Scientist: The target is a YozE SAM-like domain-containing protein from an Anaerolineales bacterium: MKFKEWLLKQKERKDSVGTLARALADVDPRKFGRDSRRRKPDEHRRWARIVTRYGTMAHVQAFNQAWREFSKTQASREKTA

The starting minibinder is: QQQQFQHLSAREKRIMKAILMRRMMMLRMRMMEVIKEGPGSEESMEEIEEIDDMHYEVLLMLYELQ

Co-folded model of the target and the binder:
């Protein structure tokens, strides 16, 4: 599952992750800013670039929390498979 | 497995987080200044990439501290 797909399911949350989800709902990471010319960045770096470049410090902290939760979800799916 | 901050006390982690948060704010200010001036040259684009790399390194450190 992609990070954005997971994040959009968080839009109804009333905490910082929910706020981030609503802020990023209409963002396509492939359209924002310039990609590294040296290599194709992974999904984590693409989103981090957007948040660090355009977001607030609250968005940055929420992004770290959101990514941690997303990663736990991915790890759980791997364990049960 | 990178555990560069595991041996820090709770107080030391709070101090380090404050330092990294300040650095993140400084890098954001630099980025906003570069973007505001407009990326009209290859040199500006290279500076944007360098600032992005520094932002990402600090973000990773903040992530590991939590």
């Amino acid at each position: 599952m992609k990070f954005k797909e997971w994040l959009l399911k968080q839009k109804e949350r009333k905490d910082s992750v929910g706020t981030l989800a609503r802020a990023l709902a209409d963002v396509d990471p492939r359209k924002f800013g310039r990609d590294s010319r040296r290599r194709k960045p992974d999904e984590h770096r693409r989103w981090a670039r957007i948040v660090t470049r355009y977001g607030t410090m609250a968005h940055v902290q929420a992004f770290n929390q959101a990514w941690r939760e997303f990663s736990k979800t991915q790890a759980s799916r791997e364990k049960t498979a | 497995q990178q555990q560069q901050f595991q041996h820090l006390s709770a107080r030391e982690k709070r101090i380090m987080k404050a330092i990294l948060m300040r650095r993140m704010m400084m890098l954001r200010m630099r980025m906003m200044e570069v973007i505001k001036e407009g990326p009209g040259s290859e040199e500006s684009m290279e500076e944007i990439e360098e600032i992005d790399d520094m932002h990402y390194e600090v973000l990773l450190m903040l992530y590991e501290l939590q």

Colleague: Structures and binding changes here are computed, not measured, and reflect how a prediction model rates each variant's interface.

Scientist: What happens with Met25 to Ala, in the binder's first helix?

Colleague: It ranks about level with the starting design, which stays the running best. Methionine rests against the target's Met57, while alanine only grazes it, so that hydrophobic contact seems dispensable.

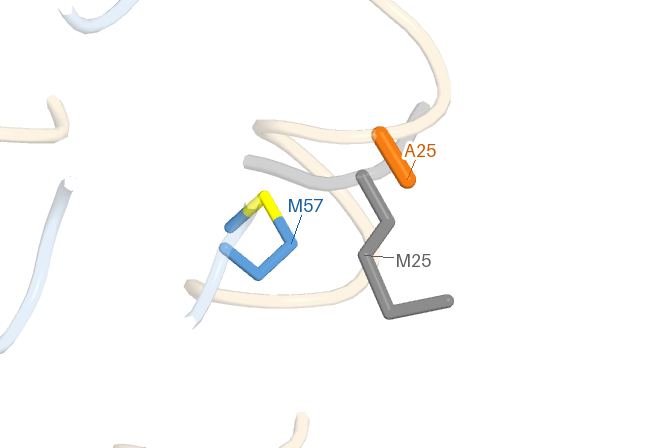
Met25 to Ala beside target Met57, with the old side chain gray, the new one orange and target residues blue. The close-ups each come from a single predicted structure, whose polar contacts are dashed; a bond that most other predictions lack is treated as absent in the text.

Scientist: And Tyr63 to Trp, in the binder's second helix?

Colleague: That underperforms in silico and is dropped. Tyrosine lies against the target's Asn64 and Arg68, with a backbone hydrogen bond to the latter. With tryptophan the model cannot place the binder reliably, perhaps because the larger ring is hard to accommodate.

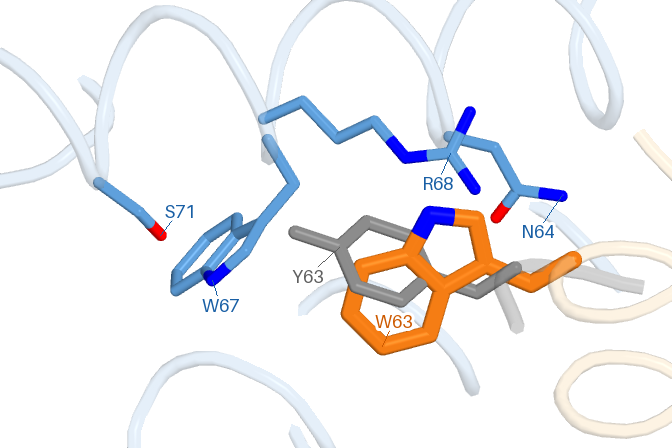
Tyr63 to Trp, with target Asn64, Trp67, Arg68 and Ser71.

Scientist: How does Leu59 to Phe fare, on the same helix?

Colleague: It ranks far lower. Leucine nestles against the target's Ala48 and Phe63, whereas the phenylalanine candidate has no dependable binding arrangement. Both are hydrophobic, so shape is the likely problem: the spot may not admit a rigid ring. Leucine stays.

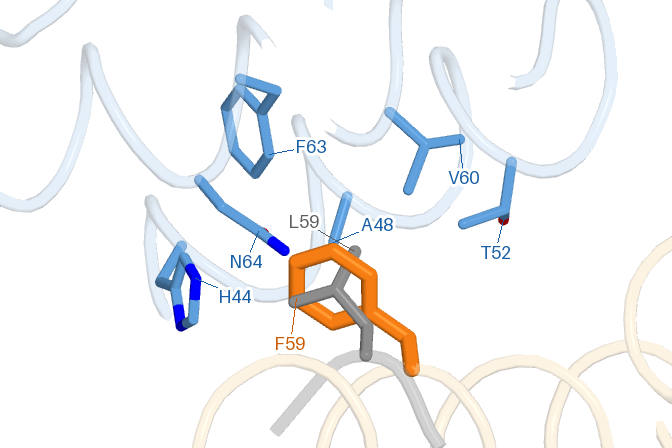
Leu59 to Phe among target residues including Ala48, Thr52 and Phe63.

Scientist: What about Arg28 to Phe, Ile35 to Phe, Leu59 to Ala and Leu60 to Ile together?

Colleague: The set comes out far behind in the prediction, with its placement uncertain, and is discarded. Phenylalanine cannot reproduce Arg28's hydrogen bond to the backbone of target Gly55, and alanine removes much of Leu59's nonpolar surface. Ile35 and Leu60 have little contact to lose. Still, no single substitution can be blamed.

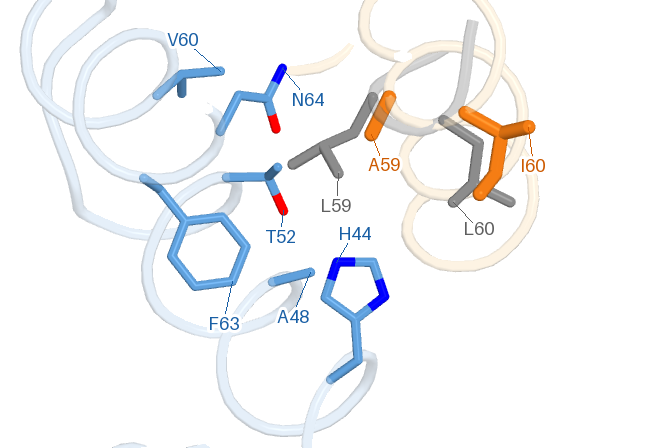
Leu59 to Ala and Leu60 to Ile, laid onto the earlier pose near target His44, Ala48 and Phe63.

Scientist: What does Asp53 to Glu do in the binder's second helix?

Colleague: It is predicted to be harmless but no help, so aspartate remains. Either acid forms a salt bridge with the target's Arg45, suggesting that the extra length matters little.

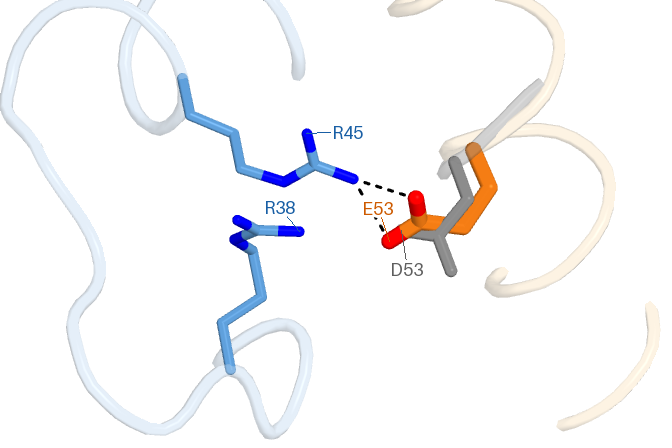
Asp53 to Glu, with target Arg38 and Arg45.

Scientist: Suppose we combine Glu42 to Asp, Glu49 to Asp, Leu59 to Ala and Tyr63 to His?

Colleague: That candidate is predicted to bind much worse and is set aside. The shortened acids have little target contact beforehand, while Leu59 and Tyr63 both sit in the interface. No trustworthy pose emerges afterward. Trimming Leu59 is again a suspect, though it is never tested alone.

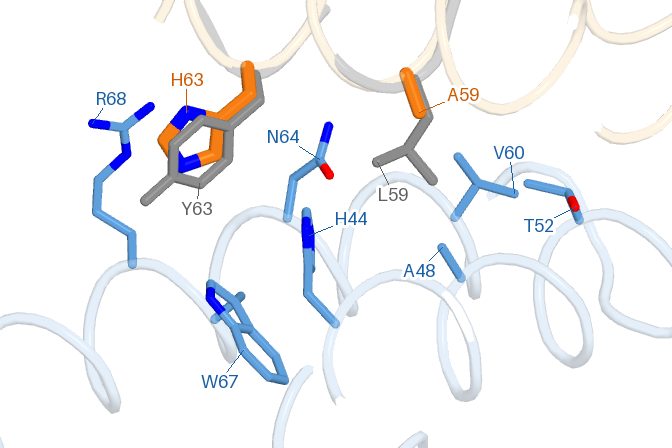
Leu59 to Ala and Tyr63 to His, laid onto the earlier pose near target Ala48, Asn64 and Arg68.

Scientist: And Tyr63 to Gly by itself?

Colleague: It outperforms the start in silico and becomes the running best. The ring's contacts vanish, but the backbone hydrogen bond to target Arg68 survives, and binder Leu59 gains a backbone hydrogen bond to target Asn64. Shedding bulk may let the helix settle more snugly, which would also fit the tryptophan result.

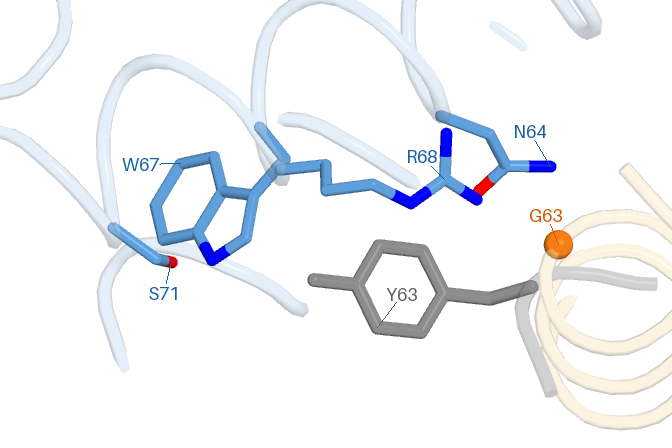
Tyr63 to Gly, with target Asn64, Trp67, Arg68 and Ser71.

Scientist: Building on that, what about Met21 to Phe in the first helix?

Colleague: This ranks higher and is carried forward. Phenylalanine meets the same target residues, Met57 and Gln61, and its broad face may cover them better. Elsewhere, binder Met24 reaches target Val60, Arg28 hydrogen-bonds to the backbone of target Arg53, and Glu42 pairs with target Arg34. Binder Asp52 loses hold of target Arg49, so the gain may reflect a wider adjustment.

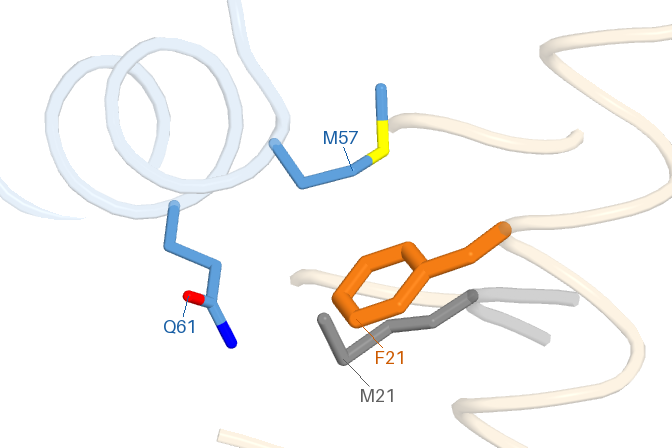
Met21 to Phe, with target Met57 and Gln61.

Scientist: How about Met31 to Arg, further along that helix?

Colleague: The substitution is predicted to be harmful, so methionine stays. Both side chains lean on the target's Arg53, but arginine brings like charges together, and repulsion is a plausible cost. Binder Asp52 regains target Arg49, while Glu42, Met45 and Glu49 lose contacts with target Arg34.

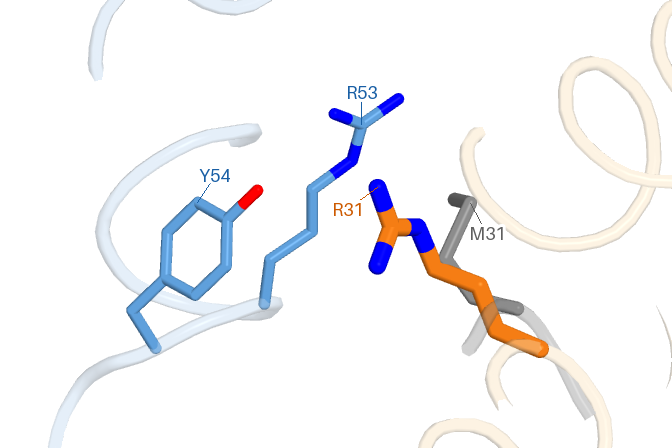
Met31 to Arg, with target Arg53 and Tyr54.

Scientist: What comes of Arg28 to Ala, Met45 to Glu, His55 to Tyr and Gln66 to Leu?

Colleague: They underperform badly in silico and are not kept. Arg28's hydrogen bonds to the target backbone at Thr52, Arg53 and Gly55 disappear. Binder positions 45 and 55 let go of target Arg34 and Thr52, respectively. At the binder's tail, leucine swaps glutamine's hydrogen bonds with target Gln61 and Asn64 for contact with Met57. The whole binder shifts, so the damage cannot be apportioned.

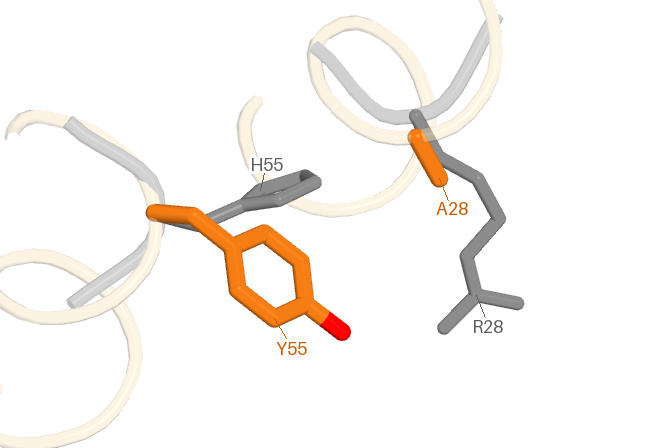
Arg28 to Ala and His55 to Tyr, with the old binder laid onto the new pose and no target residue near enough to draw.

Scientist: And Gln2 to His, Glu50 to Asp, His55 to Leu and Gly63 to Asp?

Colleague: This candidate comes out ahead in the prediction and becomes the running best. Asp63 touches target Asn64 and forms both a salt bridge and a backbone hydrogen bond with Arg68. Asp50 newly pairs with target Arg38, as do binder Glu46 and Glu49. Leu55 rests on target Thr52 without histidine's hydrogen bond, and position 2 stays clear of the interface. Charge pairing plausibly helps, but no substitution earns the credit alone.

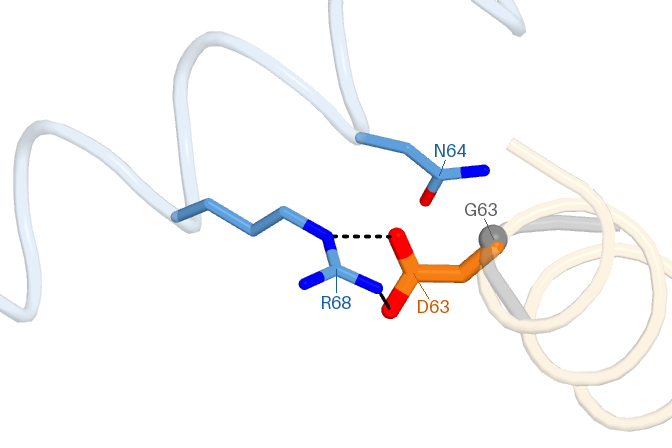
Gly63 to Asp, with target Asn64 and Arg68.

Scientist: What about Glu49 to Ala, in the second helix?

Colleague: It ranks about the same, and glutamate is retained. Alanine gives up contact with target Ser36 and the salt bridge to Arg38, making a backbone hydrogen bond to Arg38 instead. Binder Glu46 and Asp53 also lose salt bridges to that target loop, so individual charge pairs there appear expendable.

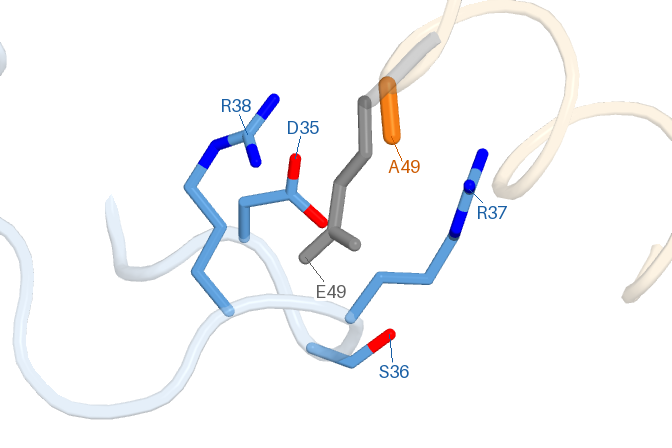
Glu49 to Ala beside the target loop from Asp35 to Arg38.

Scientist: And Lys17 to Met, in the first helix?

Colleague: Predicted binding is essentially unchanged, and lysine stays. Either residue merely brushes the target's Gln61, probably too lightly for its chemistry to count.

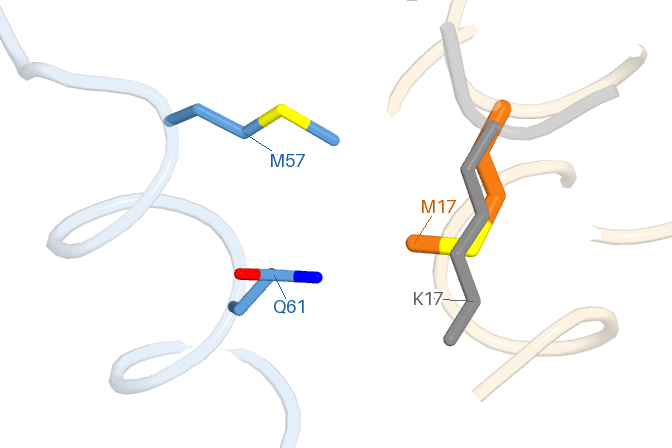
Lys17 to Met, with target Met57 and Gln61.

Scientist: How do Glu49 to Gln, Asp50 to Asn, Leu62 to His and Gln66 to Phe do together?

Colleague: They fall far behind in the prediction and are rejected. The neutral amides forfeit the salt bridges to target Arg38, and binder Glu42 and Glu46 lose theirs to that loop too. His62 gains contact with target Met57 and Gln61, while Phe66 still touches Gln61 but lacks glutamine's hydrogen bonds. Since Glu49 alone is replaceable, the cost may lie in the broader loss of charge or in the altered tail.

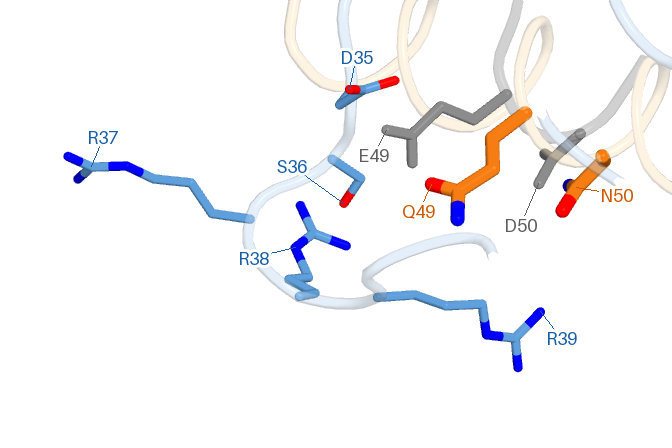
Glu49 to Gln and Asp50 to Asn beside the target loop from Asp35 to Arg39.

Scientist: What does the binder's Asp63 to Leu do?

Colleague: It is predicted to bind worse, so aspartate stays. Leucine touches target Asn64 and Arg68, but the salt bridge and backbone hydrogen bond are gone, and binder Glu46 and Glu49 release target Arg38. Together with the glycine and aromatic results, this suggests the site suits something small or acidic over hydrophobic bulk.

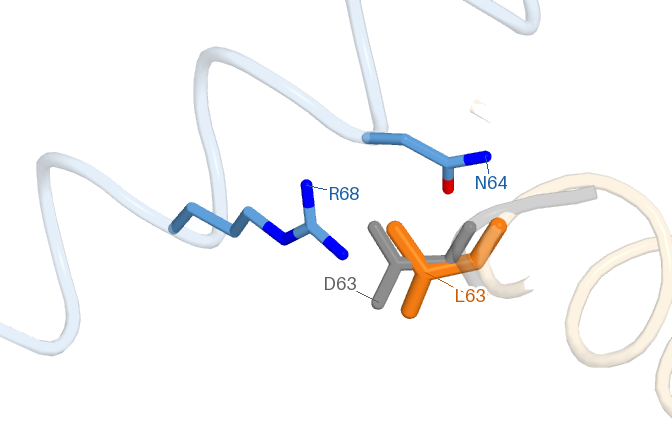
Asp63 to Leu, with target Asn64 and Arg68.

Scientist: And Glu42 to Lys, in the second helix?

Colleague: That comes out about even in silico and is not adopted. Glutamate's salt bridge to target Arg37 goes, and lysine finds no lasting partner. Binder Glu46 loses target Arg38, while Glu49 gains a hydrogen bond to Arg37's backbone. Perhaps the lysine can simply point into solvent, avoiding repulsion.

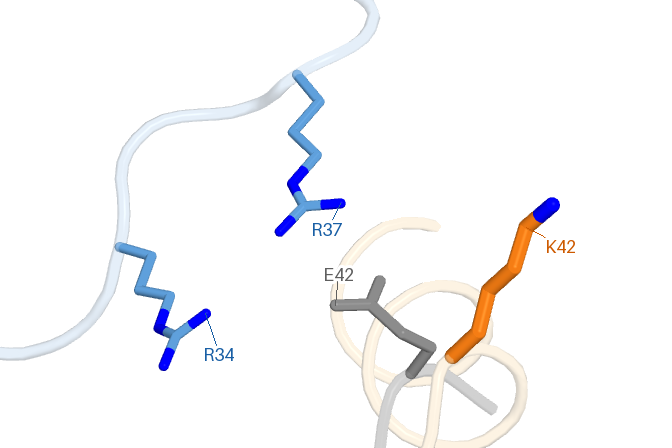
Glu42 to Lys, with target Arg34 and Arg37.

Scientist: Which design is best overall?

Colleague: The one carrying Gln2 to His, Met21 to Phe, Glu50 to Asp, His55 to Leu and Tyr63 to Asp, by way of glycine. It ranks far higher than the start, with a confidently predicted interface: QHQQFQHLSAREKRIMKAILFRRMMMLRMRMMEVIKEGPGSEESMEEIEDIDDMLYEVLLMLDELQ

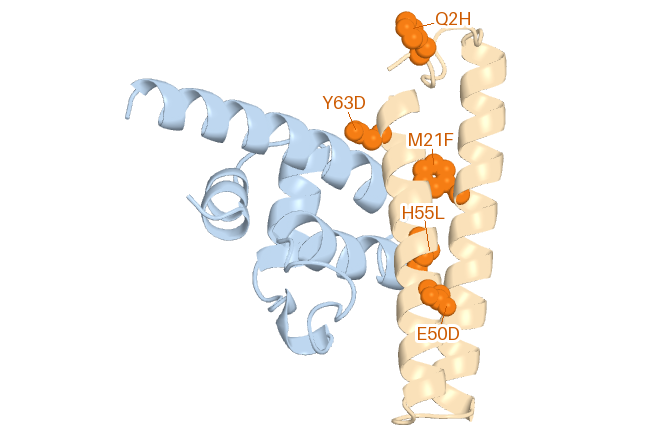
The final complex, with the target pale blue, the binder pale orange and side chains that differ from the start as orange spheres.

Scientist: So what does this target want from a binder?

Colleague: The predictions favor well-fitted hydrophobic side chains against its helices: Phe21 over target Met57, Val60 and Gln61, and Leu59 against target Ala48 and Phe63. Binder Met24 and Leu55 cover target Thr52, and Tyr56 meets target His44, Arg45 and Ala48. Binder Arg28 and Gln66 supply hydrogen bonds, though none of these supporting residues is tested alone.

The predictions also favor acids facing the target's arginines: Asp63 by Arg68, Asp52 by Arg53, and Asp50 and Asp53 by Arg38 and its neighbors. Binder positions 17, 25, 42 and 49 tolerate the single changes tried. The things to avoid are a ring at binder position 59, hydrophobic bulk at 63, positive charge at 31 and, less certainly, stripping several acids or hydrogen-bonding side chains at once.